The chemical problem at this site on the PIR Superfamily Protein from Moraxellaceae is how to grip a largely helical surface rich in asparagines and carboxylates. A binder has to cover the scattered hydrophobic side chains while replacing the hydrogen bonds that their polar neighbours make with water. All structures and binding effects here were computed, not measured, and may be mistaken.

Target sequence: MNKLRDTINAFNNSITILNKACYDKQSLFLFFTFIDQLGWLSSSTEFSDGADFRNWLETYCDLTKLRCTSVDLWNTRCSFLHMGTAEHKHFNSKKHFRLAFYQNIDLSDQELVIEERKYQNPTKLVDVFDLYNCINDGIEEFIQNVESDPYLKSSVLDKCEKMNNLYIL

Starting nanobody: EVQLVESGGGLVQPGGSLRLSCAASGFTFSIYFMSWVRQAPGKGLEWVATIYQDPNLKDYVDSVKGRFTISRDNAKKSLYLQMNSLRAEDTAVYYCAKGFFGGNGRASRGQGTLVTVSS

In silico complex, binder last:
Amino acid sequence: MNKLRDTINAFNNSITILNKACYDKQSLFLFFTFIDQLGWLSSSTEFSDGADFRNWLETYCDLTKLRCTSVDLWNTRCSFLHMGTAEHKHFNSKKHFRLAFYQNIDLSDQELVIEERKYQNPTKLVDVFDLYNCINDGIEEFIQNVESDPYLKSSVLDKCEKMNNLYIL
Amino acid sequence: EVQLVESGGGLVQPGGSLRLSCAASGFTFSIYFMSWVRQAPGKGLEWVATIYQDPNLKDYVDSVKGRFTISRDNAKKSLYLQMNSLRAEDTAVYYCAKGFFGGNGRASRGQGTLVTVSS
């Protein structure tokens, strides 16, 4: 279990350092990379994909506390990797939104709707702190589930060890 | 349920010292960085100090550097703030906060402990 906690803490500390240095966009990019790794750690396969990313979110997070879906988050992650923005060309506009992020300001539901209507494409404003809290609660659920499931525990700890073997110091 | 219980506040003269404690339960203490935040009368929340998972990594607001020391004991699930050379402007309710990704303002925090620095 310490190997999993150490993996989580490495990401947590890195994202926090970037936020305190006012690299808010870069910290958010690393945060989405962290969700990728959580999806991979929890998967039964050696390789991960978008389904593993979304499945981790849907299994461990209460996404009803967010203004977006697991698919919206996945599309944002893909956009970050390819364009450095929360936007990409392949939205399913019937079910999914582009995401824009804000922090350090209190907006009512009415104010959010007004601001969202200013965008050309269907967009949801997401409070970065609400997103961080949602994933944080999901990480607690994940740790508890790994602790109580011998098969999941063995698989997750094995993958944490493989991750450590990427670097020889 | 996440619980944070602050203690150790009180009335102290300028130049005096206090040690604040925070007992934590209901979460995996060792994976969070922990912070002290404070609220002076009629003011908003001010970040004071953070200690990372590595207890040797610490940050302070400039106004308390050299006077305050943050520490943690992961085995006891406890956070501490040693406050020395206290000043009137340190008067506030002090809160222990569970931090994640640097966002402490909406994080779980306790009920607070009052520190009053007065002649």
């Amino acid at each position: 279990m310490n190997k999993l906690r150490d993996t989580i803490n490495a990401f947590n500390n890195s994202i926090t350092i970037l936020n305190k240095a006012c690299y808010d966009k870069q910290s958010l990019f690393l945060f989405f990379t962290f969700i990728d790794q959580l999806g991979w750690l929890s998967s039964s396969t050696e390789f991960s994909d978008g389904a593993d990313f979304r499945n981790w979110l849907e299994t461990y997070c209460d996404l009803t506390k967010l203004r977006c879906t697991s698919v919206d988050l996945w599309n944002t992650r893909c956009s970050f990797l390819h364009m450095g923005t929360a936007e990409h060309k392949h939205f399913n506009s019937k079910k999914h939104f582009r995401l824009a992020f804000y922090q350090n300001i209190d907006l009512s539901d009415q104010e959010l709707v007004i601001e969202e209507r200013k965008y050309q494409n269907p967009t949801k404003l997401v409070d970065v702190f609400d997103l961080y809290n949602c994933i944080n609660d999901g990480i607690e659920e994940f740790i508890q589930n790994v602790e109580s499931d011998p098969y999941l525990k063995s698989s997750v700890l094995d993958k944490c060890e493989k991750m450590n073997n990427l670097y020889i110091l | 349920e996440v619980q944070l219980v602050e203690s150790g506040g009180g009335l102290v003269q300028p130049g005096g010292s206090l040690r604040l404690s925070c007992a934590a339960s209901g979460f995996t203490f060792s994976i969070y960085f922990m912070s002290w935040v404070r609220q002076a009368p009629g003011k908003g929340l001010e970040w004071v100090a953070t200690i990372y998972q590595d207890p040797n990594l610490k940050d302070y607001v400039d106004s308390v550097k050299g006077r305050f020391t943050i520490s943690r004991d992961n085995a006891k699930k406890s956070l501490y703030l040693q406050m020395n050379s206290l000043r009137a402007e340190d008067t506030a309710v002090y809160y222990c906060a569970k931090g994640f990704f640097g966002g402490n303002g909406r994080a779980s925090r306790g009920q607070g402990t009052l520190v009053t620095v007065s002649s």

Numbering is sequential along each chain, with no antibody scheme. Target residues are labelled as such, and the parent sequence means the best design so far.

## Trial 1: Y52R

Y52 in CDR2 lay against target T16 and K20. With arginine there, the nanobody was predicted to bind worse. No reliable pose emerged, but trading a ring for a positive charge beside a lysine was a plausible cause.

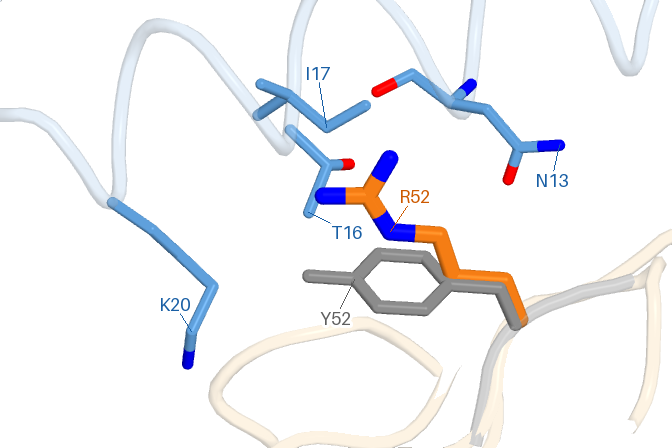
Y52R overlaid on the parent pose near target T16 and K20, with the old side chain gray, the new one orange and target residues blue. Only one of the repeated predictions is pictured each time, with dashes for its possible hydrogen bonds; the text goes by what most predictions agree on, which may be fewer bonds.

## Trial 2: F101Y

F101 in CDR3 nestled among target N12, I15, F31, F34 and Y132, its backbone hydrogen-bonded to target N19. The predicted effect of tyrosine was negative, and the binding geometry became uncertain. In the starting pose, this mostly hydrophobic pocket probably accommodated a hydroxyl poorly.

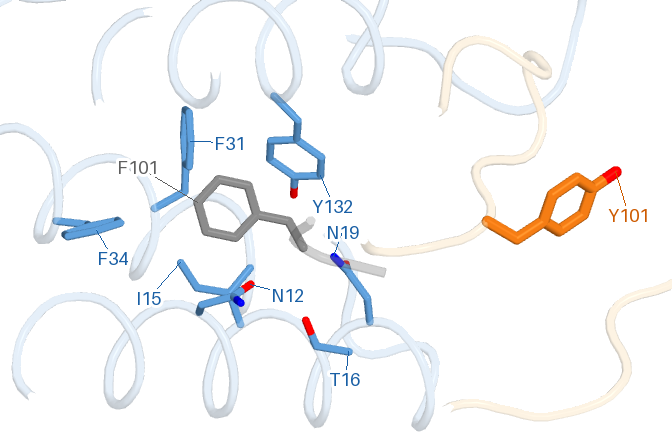
F101Y overlaid on the parent pose among target I15, F31, F34 and Y132.

## Trial 3: Y32G, G102N, R106T

Y32 in CDR1 packed against and hydrogen-bonded to target N136 and E140. In CDR3, the G102 backbone bonded to target T16, and R106 formed salt bridges with target D106 and D127. Predicted binding was about unchanged, so the parent sequence stayed.

The pose shifted, with G32 disengaged and T106 only grazing target D130. New contacts may have offset those losses: N102 hydrogen-bonded to target D130, K98 paired with target D137, and F27 reached target E140.

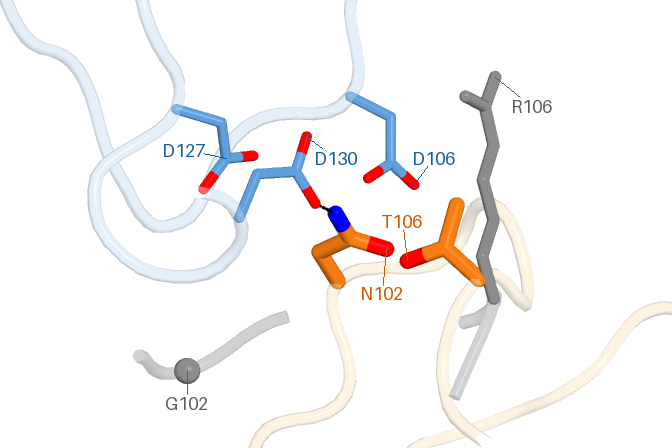
R106T and G102N near target D106, D127 and D130, with the parent overlaid on the new pose.

## Trial 4: I31V, F33Y, F100V, G102R

I31 touched target R5, I8 and N9, while F33 had no stable partner. F100 rested on target N12, N136 and I139, and G102 bonded to target T16. The combination was computed to be unfavorable and gave no dependable pose. Shrinking two packing side chains may have hurt, though no substitution was isolated.

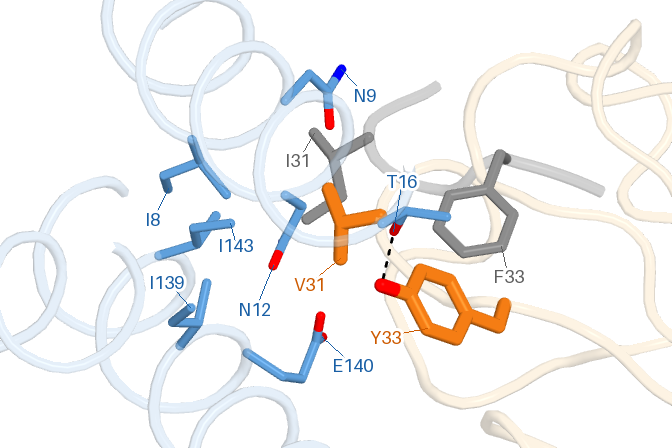
I31V and F33Y near target I8, N9, T16 and I139.

## Trial 5: F27R, F101N, A107S

F27 only brushed target E140, F101 filled the hydrophobic pocket, and A107 made no lasting contact. The modelled interaction got weaker. The variant could not be placed confidently, but a small polar amide seemed a poor replacement for the pocket's phenyl ring.

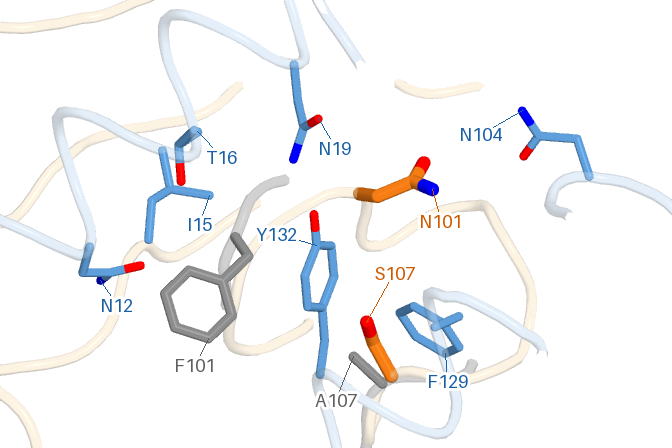
F101N and A107S overlaid on the parent pose near target I15, F129 and Y132.

## Trial 6: Y32E, F101W, R106S, A107I

Y32 engaged target N136 and E140, F101 the pocket, and R106 target D106 and D127, while A107 was free. This variant was expected to be a weaker binder. Its pose was unresolved, leaving repulsion from target E140, pocket crowding and lost salt bridges as possible explanations.

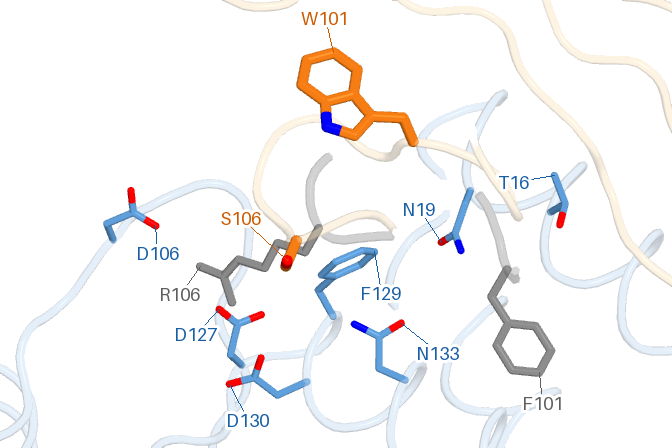
F101W and R106S overlaid on the parent pose near target N19, D106, D127 and F129.

## Trial 7: F100Q

F100 covered target N12, N136 and I139. Glutamine alone had a negative predicted effect, with no well-defined complex. Despite the neighbouring asparagines, this position apparently benefited more from a broad ring than from another amide.

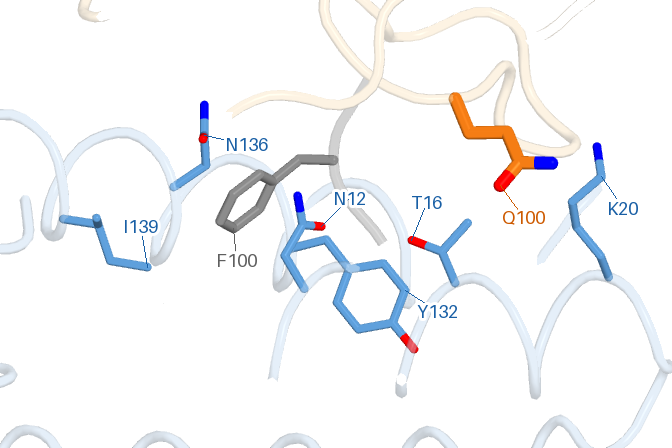
F100Q overlaid on the parent pose near target N12, N136 and I139.

## Trial 8: T28N, F33Y, F101Y, R106L

T28 held target E140 through backbone and side-chain hydrogen bonds. F33 lacked a steady contact, F101 occupied the pocket, and R106 paired with the two target aspartates. The design was predicted to bind worse and had no trustworthy pose. F101Y, already unfavorable alone, may have been enough to explain this.

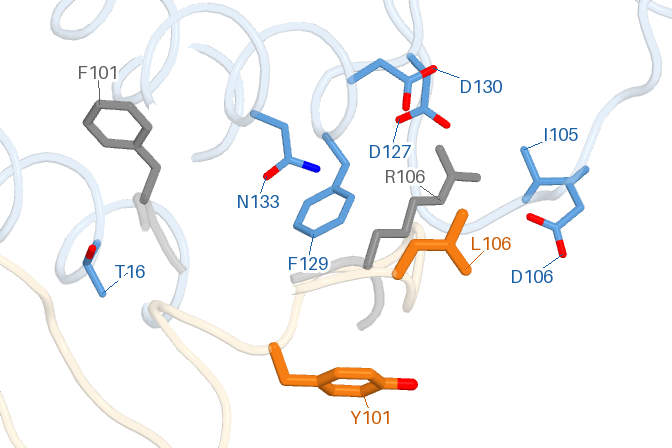
F101Y and R106L overlaid on the parent pose near target T16, D106, D127 and F129.

## Trial 9: T28E, Y52H, F101N, A107I

T28 bonded to target E140, Y52 leaned on target T16 and K20, F101 sat in the pocket, and A107 was unengaged. Together the substitutions were computed to be unfavorable. Without a clear pose, the likely suspects were a carboxylate beside target E140 and the loss of aromatic packing.

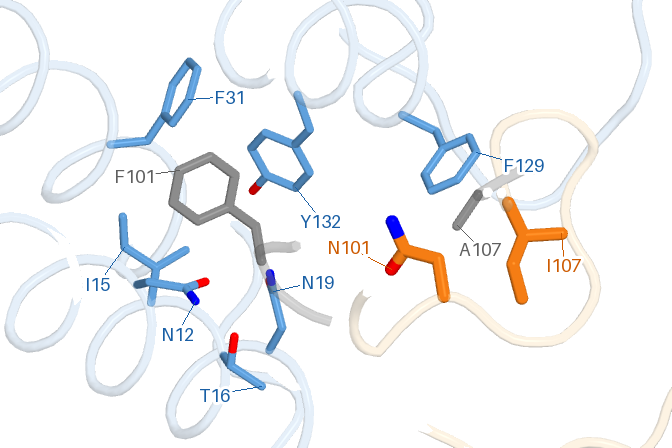
F101N and A107I overlaid on the parent pose near target I15, F31 and Y132.

## Trial 10: K58I

K58 in CDR2 had no consistent contact with the target. With isoleucine, the modelled interaction got stronger, and this became the parent sequence.

I58 made no steady contact either, but neighbouring L57 gained packing against target I17, and T28 against target I143. The effect looked indirect, perhaps through a β-branched residue altering the loop's preferred shape.

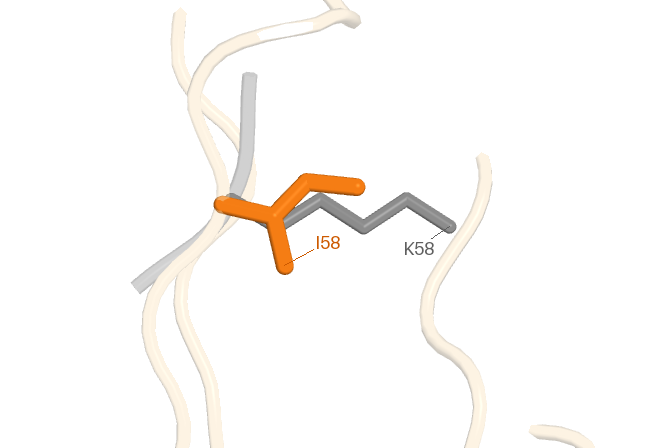
K58I, with no target residue close enough to be drawn.

## Trial 11: S30D

S30 in CDR1 hydrogen-bonded through its backbone to target N9. The predicted effect of aspartate was roughly neutral, and it was not kept. D30 preserved that bond and added a salt bridge to target R5, which may only have repaid the cost of desolvating the charges.

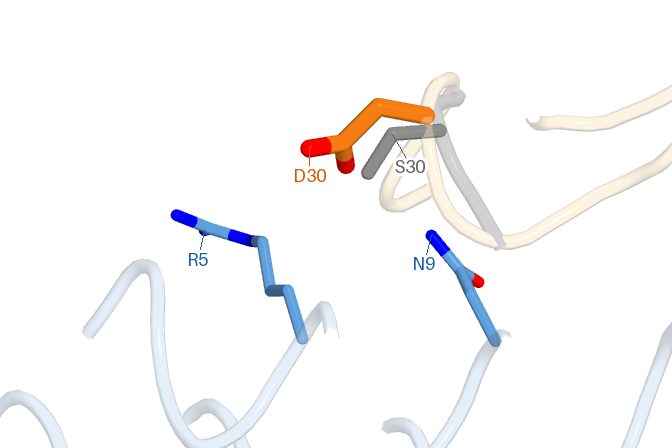
S30D beside target R5 and N9.

## Trial 12: S30D, N56S, F100Y, F101K

S30 bonded to target N9, N56 had no regular partner, F100 now packed against target N136, and F101 still filled the pocket. This variant was predicted to bind far better, and all four substitutions were carried forward.

The nanobody shifted. Y100 lay against target F129, with a backbone hydrogen bond to target N133, and D30 bonded to target N9. I31 moved onto target I139 and E140, while Y32 exchanged its hydrogen bond to target E140 for one to the backbone of target N136. Neither S56 nor K101 made a steady contact, so filling the pocket seemed to matter only in the earlier pose. The gain probably came from the rearrangement as a whole, and no single substitution could be credited.

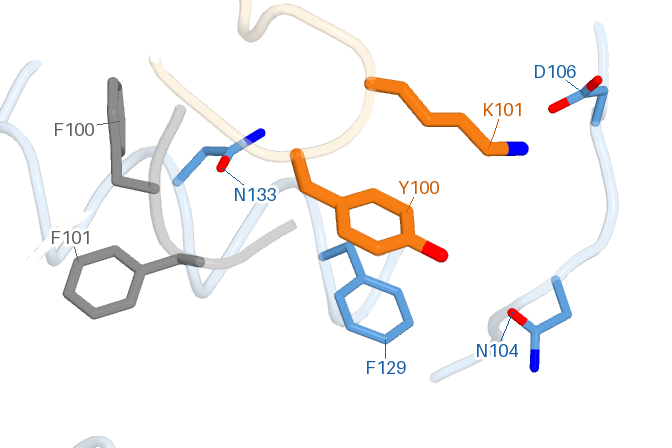
F101K and F100Y near target D106, F129 and N133, with the parent overlaid on the new pose.

## Trial 13: I31S, F33Q, L57Q

In the new pose, I31 contacted target I139 and E140, F33 covered target T16, F129 and Y132, and L57 lay along target T16, I17 and K20. The modelled interaction got much weaker, with no convincing pose. Making three hydrophobic contacts polar at once probably removed too much nonpolar burial.

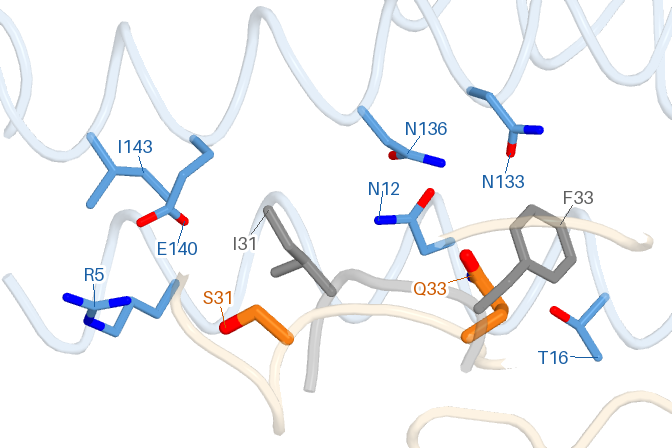
I31S and F33Q near target T16, N136, E140 and I143.

## Trial 14: F33P, G103S, A107L

F33 rested on target T16, F129 and Y132, G103 skimmed target N133, and A107 remained unengaged. The predicted effect was positive, making this the parent sequence.

S103 packed against target Y102 and D127, made backbone hydrogen bonds to target D127 and D130, and offered its hydroxyl to target D130. P33 and L107 made only glancing contacts. Elsewhere, Y100 gained target Y132 and I31 gained target I143. A small hydrogen-bond donor plausibly suited the acidic patch, although G103S was never tested alone.

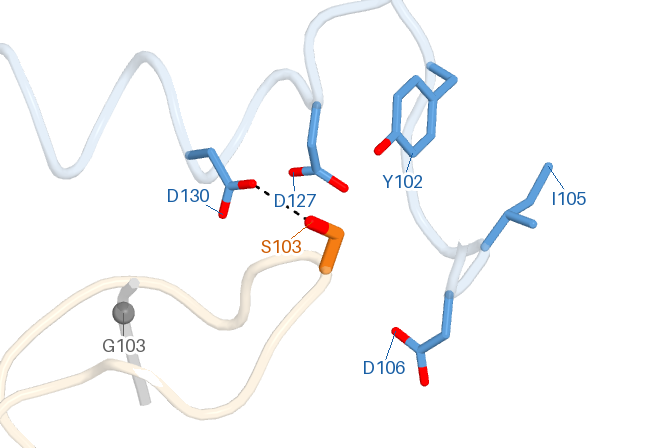
G103S near target Y102, D127 and D130, with the parent overlaid on the new pose.

## Trial 15: T28K, I31S, Y32Q, K101T

T28 bonded to target E140, and I31 sat among target I8, I139, E140 and I143. Y32 engaged target N136, D137 and E140, while K101 hardly reached target F129. The result was expected to be a far weaker binder.

K28 gained a salt bridge to target E147 but approached the like-charged target R5. S31 kept only faint contacts, Q32 just a hydrogen bond to target E140, and T101 stayed peripheral. Even S103 lost part of its hold. The new ion pair apparently could not offset the lost CDR1 packing.

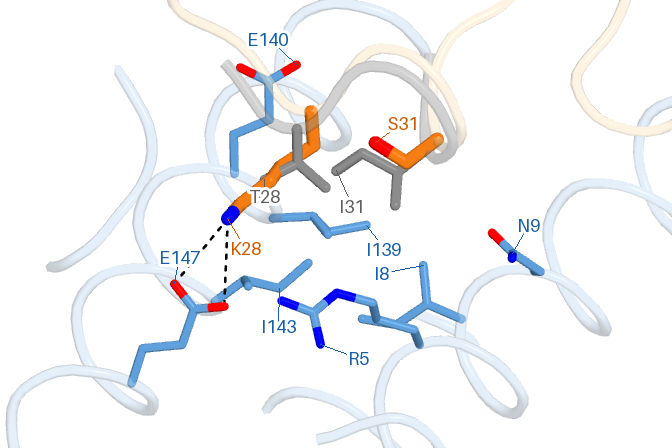
I31S and T28K near target R5, I139, E140, I143 and E147.

## Trial 16: T28R, Q53S, Y100P, N104K

T28 held target E140, Q53 touched target N9, Y100 covered target F129, Y132 and N133, and binder N104 grazed target D130. The set was computed to be strongly unfavorable, and its pose was uncertain. Proline was a likely contributor, since it lacks both an aromatic ring and a backbone NH.

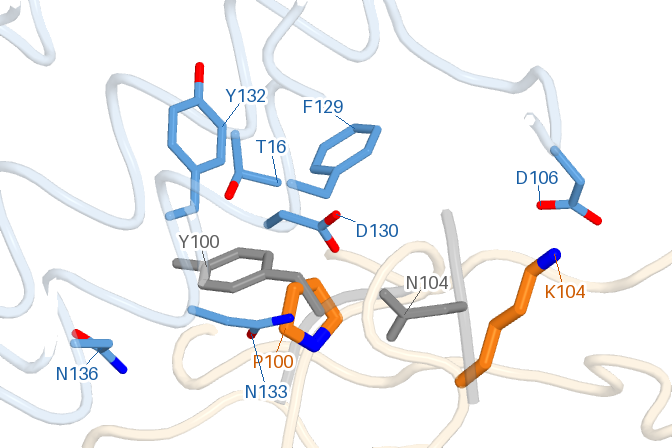
Y100P and N104K overlaid on the parent pose near target F129, D130, Y132 and N133.

## What the predictions favored

The best design came from trial 14 and carried S30D, F33P, N56S, K58I, F100Y, F101K, G103S and A107L. It was predicted to bind far better than the start, with a confidently modelled interface.

Final sequence: EVQLVESGGGLVQPGGSLRLSCAASGFTFDIYPMSWVRQAPGKGLEWVATIYQDPSLIDYVDSVKGRFTISRDNAKKSLYLQMNSLRAEDTAVYYCAKGYKGSNGRLSRGQGTLVTVSS

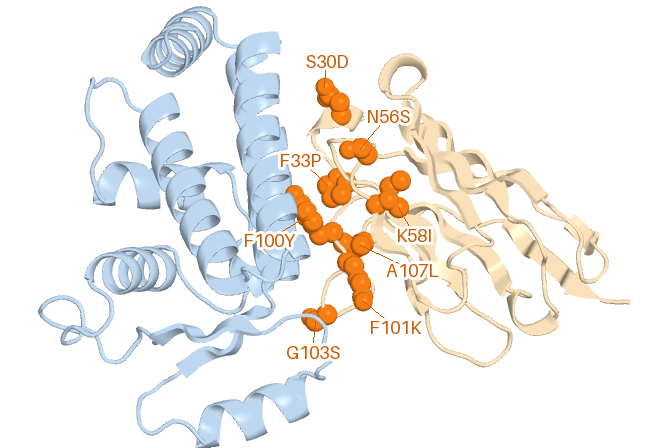
The final complex, with the target pale blue, the binder pale orange and side chains that differ from the start as orange spheres.

In CDR1, the predictions favored hydrophobic I31 among the target's isoleucines, flanked by hydrogen bonds from T28 to target E140 and from Y32 to target N136 and D137. In CDR2, they favored aromatic Y52 and aliphatic L57 over target T16 and I17. In CDR3, they favored an aromatic ring at position 100 and a small donor, S103, beside target D127 and D130. Salt bridges from D30, D59 and K98 to target R5, K20 and D137 completed the interface, though adding the first alone changed little.

The substitutions to avoid were arginine at 52, nonaromatic residues at 100 and, on evidence from combinations only, smaller or polar residues at 31 and 57 or charges at 28. Replacing F101 was favorable only within a combination that shifted the pose and supplied packing elsewhere.